Changing an antibody against a bacterial 2Fe-2S ferredoxin-type protein

Let us begin with a methionine, a lone oily side chain between acidic neighbours. It sat on a strand of our target, a bacterial 2Fe-2S ferredoxin-type domain-containing protein, and the binder facing it was an antibody Fv. Every structure here was predicted, and every effect came from comparing computed interfaces, with nothing measured.

The target: MSKPIIHFVLEDMEVEVPIGSTFQQIVDASGADVTFGCRNGTCGTCRIKIEKGTENISPMEREEKDFLQSIEANSNERLGCQIKILGNCSINYIGL

The starting antibody: VH: QVQLVQSGAEVKKPGASVKVSCKASGYIFELDQINWVRQATGQGLEWMGWINPILDIIGYAQKFQGRVTMTRNTSISTAYMELSSLRSEDTAVYYCARSEKINGNHIMAYWGQGTTVTVSS VL: QSVLTQPPSVSAAPGQKVTISCSGSSSDIGFYGVSWYQQLPGTAPKLLIYDNDKRASGIPDRFSGSKSGTSATLGITGLQTGDEADYYCGTRGRRLRRWHVFGGGTKLTVL

Structure prediction before any mutation:
Amino acid sequence: MSKPIIHFVLEDMEVEVPIGSTFQQIVDASGADVTFGCRNGTCGTCRIKIEKGTENISPMEREEKDFLQSIEANSNERLGCQIKILGNCSINYIGL
Amino acid sequence: QVQLVQSGAEVKKPGASVKVSCKASGYIFELDQINWVRQATGQGLEWMGWINPILDIIGYAQKFQGRVTMTRNTSISTAYMELSSLRSEDTAVYYCARSEKINGNHIMAYWGQGTTVTVSS
Amino acid sequence: QSVLTQPPSVSAAPGQKVTISCSGSSSDIGFYGVSWYQQLPGTAPKLLIYDNDKRASGIPDRFSGSKSGTSATLGITGLQTGDEADYYCGTRGRRLRRWHVFGGGTKLTVL
């Protein structure tokens, strides 16, 4: 079956990835313009907005949910260091 | 020493597909990305895309999106490029090139010898 | 056609100096380092210069590179007949699905 395509909307960059690829791996390989900090979900530097395909992103764990609530993030926002890509999606980097 | 050895010349009819191989040696295949670049006779270089061999993550040039498939077999250190729905303007020499990442850029330090693909009716 | 503009040809006598220019938009050349490739007749391209001004391993210092804004230059001094080749600039574009773009190429003739 075809592999997921992740679209970096601002860069207009499409990257084909295996199902379950971590967002960090995708950014490192593609050179997409995303900054990572702690990489363990405690700083928010890697905050992203899901424009399309939220259902194709790995579920949010409790710690990520708690952090995003503490900064009053919108419902379509995730910590990039905490996600895996399960299907087609479109993403923008927002940071803090 | 780093070497990239490509499969031999191909002659194809319009509408067919071609699959070119690129076997790497002299380095750890998985560490760097493999690019595919083509060159029609008397023309310039045209980048087609890259594959990250360990992660199987691929960026395709927009022109080739939908017609090109890049794959690899890490057990034999080989990358592949398949181009479908061939047309006469696809007649070219196809190169694989190993790139190294420097300051956000991917420089193509090592090139295969090239594979001539001729598309004729 | 080509995103990066190079002169189609240049020529000079043996022993002389030549420069080859490469220009484009800020989104295509103004952000990342520029590389230069030499393609001798019938052979694959060979890396000469990367990151604007750094020579690849084994490249003699008569090959040099520079970049200012959206313009890059390859300089070749002490021209030899063996330098007759096609020369290409390349870089990563910042946007528009351009992980790598090449110039149209410049044919160097040594007279």

H: and L: mark the antibody's heavy and light chains, each numbered sequentially, and target residues carry no prefix. At the outset, CDR-H2 lay against the helix from Q25 to S30, while CDR-L3 followed the strand around our methionine, M13. Each design was made from the best one so far, which I will call the template.

Design 1. When the binder underwent H:D56->G + L:R97->N, its complex with the target was predicted to form far less readily. H:D56 had made a salt bridge with K3, and L:R97 had paired with the acids D12 and E14. Both charges were removed together, and the variant could not be placed reliably, so their shares of the loss remained unknown.

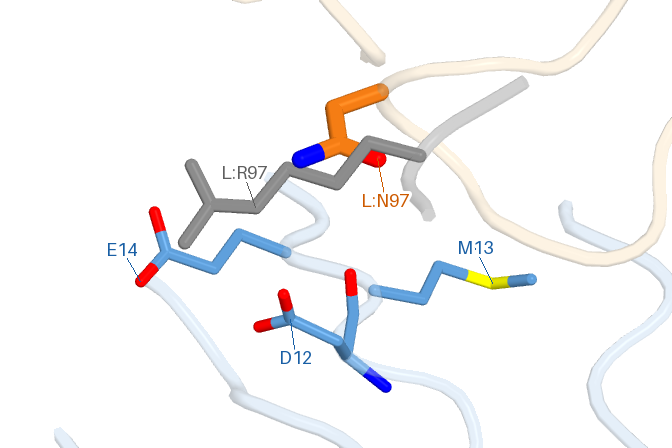
L:R97->N near D12, M13 and E14, overlaid on the earlier pose, with the old side chain gray, the new one orange and the target's residues blue. Only one of the repeated predictions is pictured each time, with dashes for its possible hydrogen bonds; the text goes by what most predictions agree on, which may be fewer bonds.

Design 2. The L:R95->V + L:R97->Y variant was modelled as a much weaker binder than the template. L:R95 had rested against target L10 and hydrogen-bonded to its backbone, while L:R97 had engaged D12 and E14. No dependable pose emerged. Perhaps this version of CDR-L3 could not spare two arginines beside so acidic a strand.

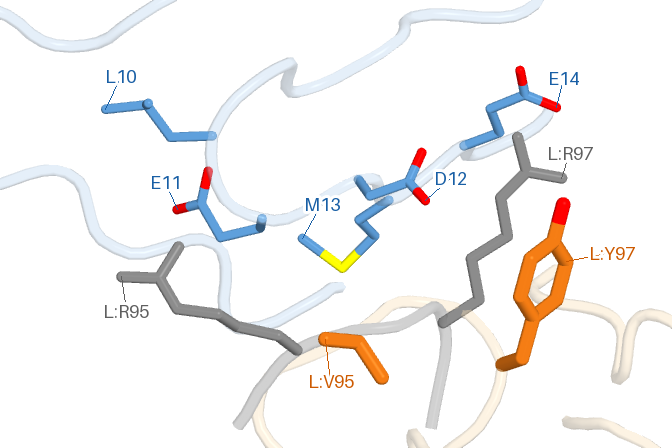
L:R95->V + L:R97->Y beside target residues L10 to E14.

Design 3. For H:W50->L + L:R92->L, predicted binding went sharply downward. The broad ring of H:W50 had covered A29 and S30, and L:R92 had hydrogen-bonded to the backbone of G31. A leucine side chain offers less surface and no hydrogen-bond donor, so either change might have hurt, though the new pose was too uncertain to tell.

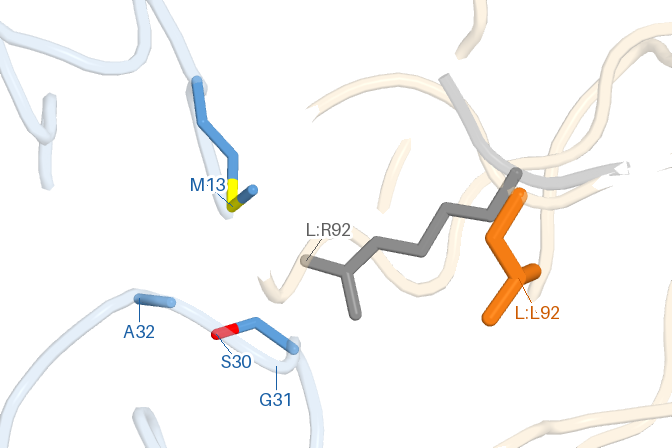
L:R92->L overlaid on the earlier pose, near M13, S30, G31 and A32.

Design 4. After H:W50->L + H:G59->D, the modelled interface was plausibly far less stable. Again the ring over A29 and S30 was gone. H:G59 had only grazed E14, and an aspartate there may have set one negative charge against another. Without a trustworthy pose, both explanations remained inferences.

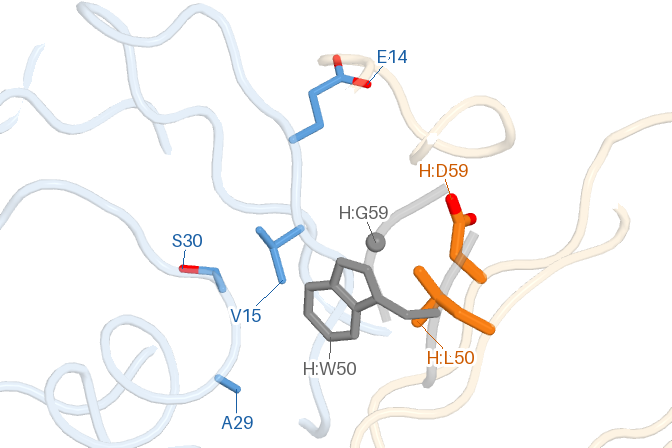
H:W50->L + H:G59->D with E14, V15, A29 and S30.

Design 5. If tested, H:N103->R + L:W99->P was expected to come out far behind the template. H:N103 had made no lasting contact, whereas L:W99 had nestled against M13 and V15 and hydrogen-bonded to the backbone of S30. Proline has neither the large aromatic surface nor a donor. That made it the likelier culprit, but the changes came together and left no clear pose.

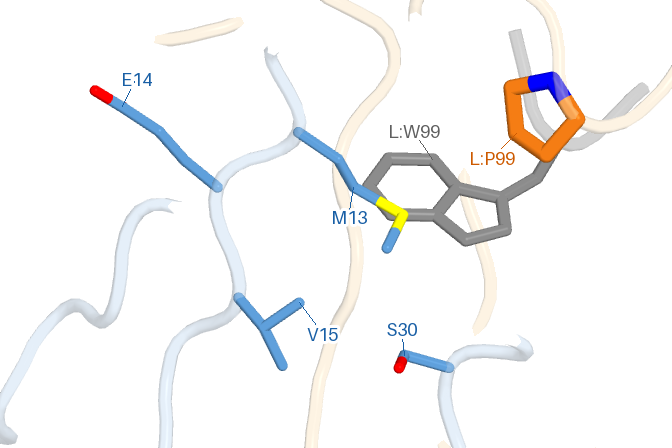
L:W99->P with M13, E14, V15 and S30.

Design 6. The computed effect of L:R97->N on binding was strongly negative. Neutral asparagine could not keep the arginine's salt bridges to D12 and E14, and the antibody no longer settled convincingly on the target. With the rest of the starting sequence unchanged, the loop seemed to depend on that attraction.

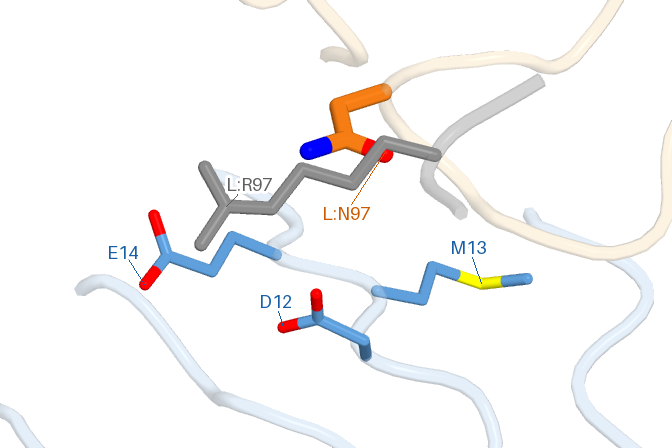
L:R97->N overlaid on the earlier pose, beside D12, M13 and E14.

Design 7. When the binder underwent L:L96->K, the complex was predicted to form far more readily, and this design became the template. Leucine and lysine made the same main-chain hydrogen bond with E11, and L:R95 actually lost its bond to target L10, so the contacts did not explain the gain. One possibility was that extra positive charge suited the neighbourhood of E11 and D12 even without a salt bridge.

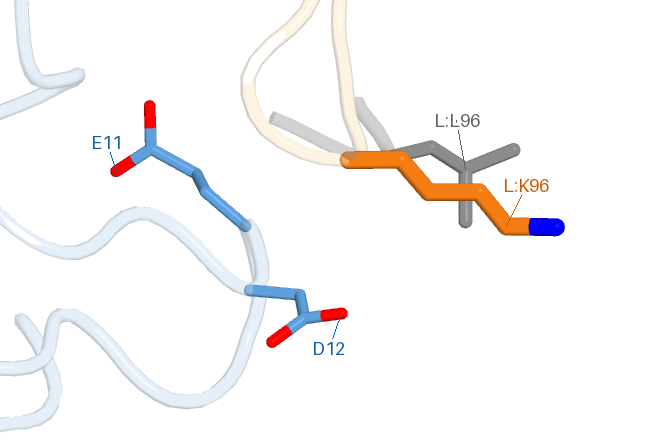
L:L96->K beside E11 and D12.

Design 8. The L:R97->Y + L:W99->V variant was a much weaker predicted binder than the new template. L:R97 had lain against E14 and formed a salt bridge with it, and L:W99 had covered M13 and V15. Tyrosine lacked the charge, and valine was probably too small to replace the ring, although no reliable pose was available to confirm this.

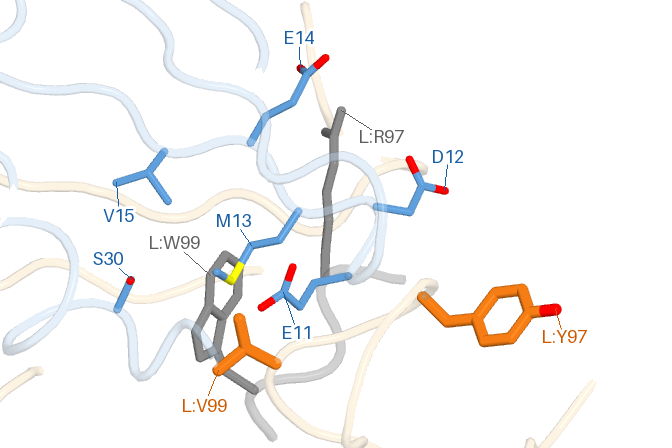
L:R97->Y + L:W99->V with E11 to V15 and S30.

Design 9. With H:N52->P + H:I58->E, the direction of computed binding was steeply downward. H:N52 had only brushed A29, while H:I58 had paired its backbone with that of E16. The variant's placement was uncertain. Proline may have distorted CDR-H2, or the new glutamate may have been repelled by E14 and E16.

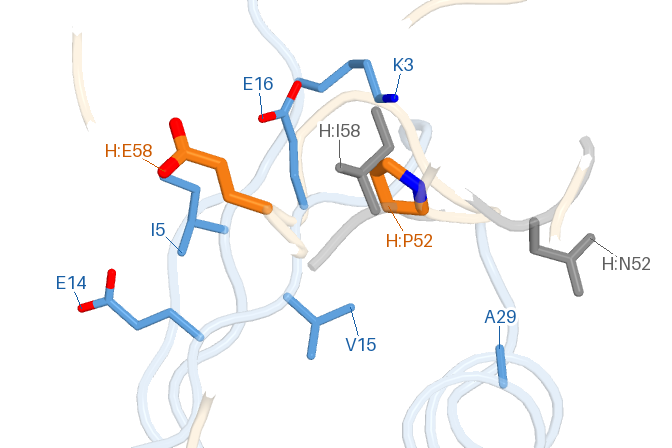
H:N52->P + H:I58->E overlaid on the earlier pose, near K3, E14, E16 and A29.

Design 10. The predicted interface after L:R92->K + L:R97->I was plausibly much less stable. L:K92 still touched G31 but lost the arginine's hydrogen bond to its backbone. L:I97 gave up the E14 salt bridge and found no steady contact in return. Two polar links had gone at once, and either could have mattered.

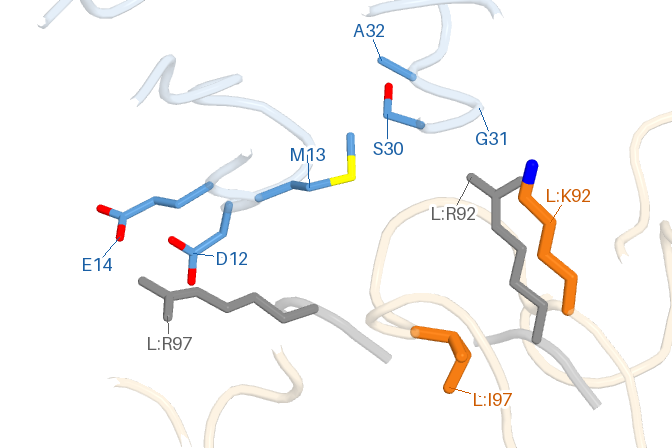
L:R92->K + L:R97->I with D12 to E14 and S30 to A32.

Design 11. Put to the test, H:I57->M + L:R97->N was expected to come out ahead of the template, and both changes were carried forward. H:M57 kept the contacts with V17, Q25 and I26 but let go of A29. L:N97 traded the salt bridge for hydrogen bonds to the backbones of D12 and E14 and to the E14 side chain. Around them, L:R95 took over the E11 backbone bond from L:K96, L:Y32 reached D33, L:R92 stopped leaning on G31, and H:W50 exchanged A29 for V15. Recall that this same asparagine had fared very badly in design 6. Here it had L:K96 and H:M57 for company, and either or both may have made the difference.

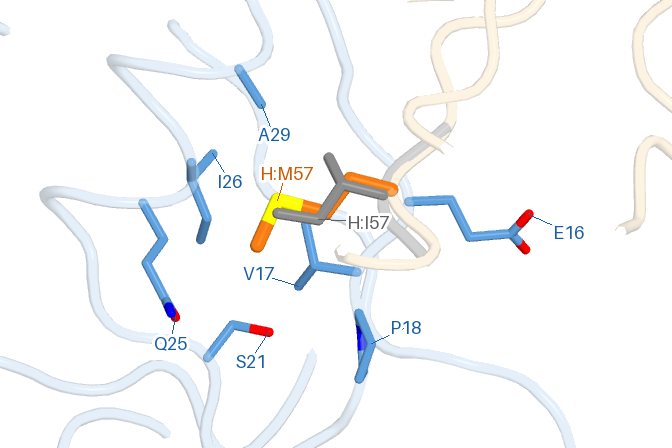
H:I57->M among V17, Q25, I26 and A29.

Design 12. The modelled effect of L:R95->N on binding was roughly neutral, so the template kept its arginine. Both residues made a backbone hydrogen bond with E11 and rested against D12. The position appeared to work mainly through its main chain in this template.

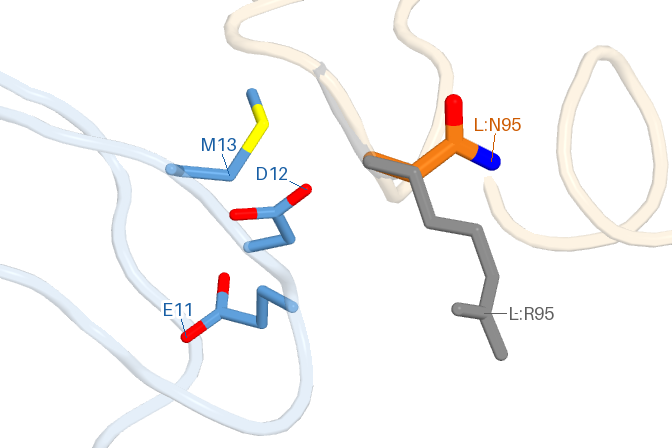
L:R95->N beside E11, D12 and M13.

Design 13. Once the binder underwent L:R92->H, the complex was predicted to form less readily. In this template, L:R92 had formed salt bridges with E11 and D33 and a hydrogen bond to the G31 backbone. Histidine, shorter and mostly uncharged, held none of them. L:Y32 and L:R94 also lost their links to D33, and L:N97 no longer rested against E14. A new bond from H:H106 to the A29 backbone apparently did not compensate.

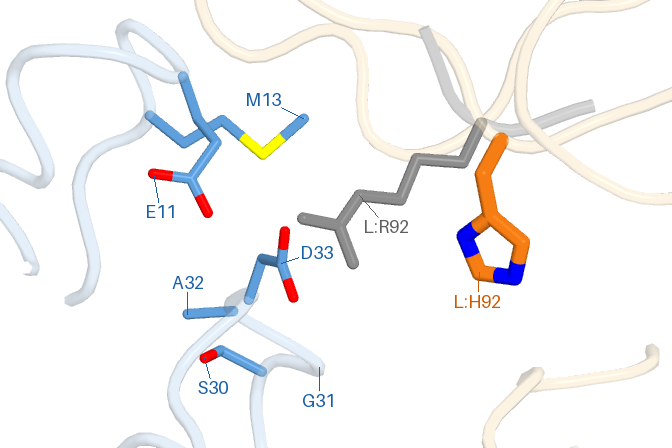
L:R92->H with E11, M13, G31 and D33.

Design 14. The L:K96->L + L:W99->R variant was computed to be a far weaker binder than the template. L:K96 had hydrogen-bonded to D12 through the backbone, and L:W99 had contacted M13, V15 and S30 while bonding to the E14 backbone. No credible pose remained. The pair undid the favorable change of design 7 and put a charge where the ring had met hydrophobic side chains, and both may have contributed.

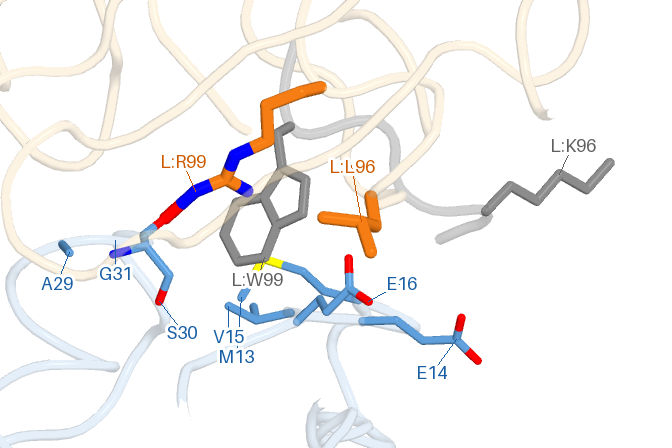
L:K96->L + L:W99->R with M13 to E16 and A29 to G31.

Design 15. For L:R92->K + L:W99->Y, predicted binding moved downward. L:K92 kept the G31 hydrogen bond but neither salt bridge, suggesting that charge alone could not replace arginine's longer, forked side chain. L:Y99 touched only S30, losing M13, V15 and the bond to E14. H:W50 regained A29, but L:Y32 released D33 and L:N97 lost its close fit against E14.

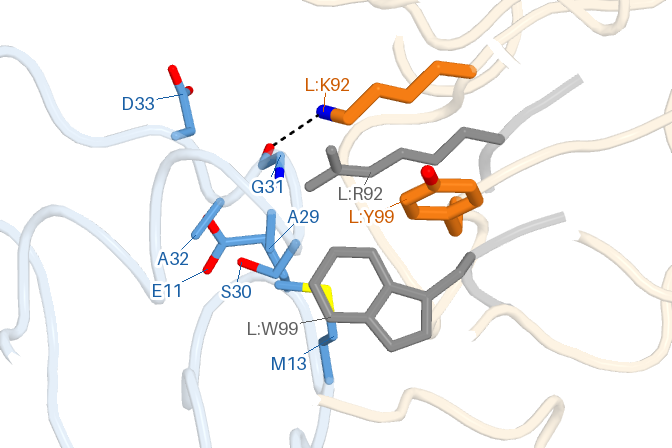
L:R92->K + L:W99->Y with E11, M13 and A29 to D33.

The best overall was therefore design 11, carrying H:I57->M + L:L96->K + L:R97->N. It was predicted to bind far better than the start, and its interface was modelled with confidence.

Its sequence: VH: QVQLVQSGAEVKKPGASVKVSCKASGYIFELDQINWVRQATGQGLEWMGWINPILDMIGYAQKFQGRVTMTRNTSISTAYMELSSLRSEDTAVYYCARSEKINGNHIMAYWGQGTTVTVSS VL: QSVLTQPPSVSAAPGQKVTISCSGSSSDIGFYGVSWYQQLPGTAPKLLIYDNDKRASGIPDRFSGSKSGTSATLGITGLQTGDEADYYCGTRGRRKNRWHVFGGGTKLTVL

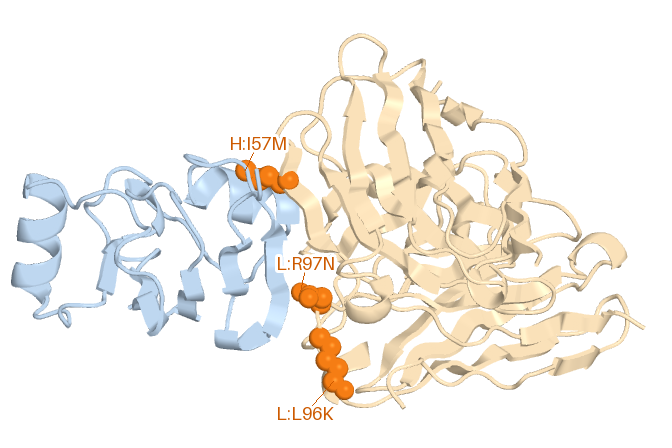
The whole final complex, with the target pale blue, the binder pale orange and the side chains changed from the start as orange spheres.

So what did this target want? Along the acidic stretch from E11 to E14, the predictions favored backbone pairing by L:R95, L:K96 and L:N97. Lysine was much preferred to leucine at L:96, while L:95 also accepted asparagine. Asparagine at L:97 was favored only alongside L:K96 and H:M57.

Nearby, they favored arginine at L:92 to span E11, G31 and D33, and tryptophans at L:99 and H:50 over the patch of M13, V15 and S30, though neither tryptophan was ever changed alone. The best design also kept a hydrophobic side chain at H:57 against V17 and I26, H:D56 opposite K3, and the H:I58 backbone paired with E16.

The predictions argued against shorter side chains at L:92. On the less direct evidence of paired changes, they also discouraged replacing either tryptophan, putting tyrosine or isoleucine at L:97, introducing prolines into the contact loops, and adding acids beside E14 and E16.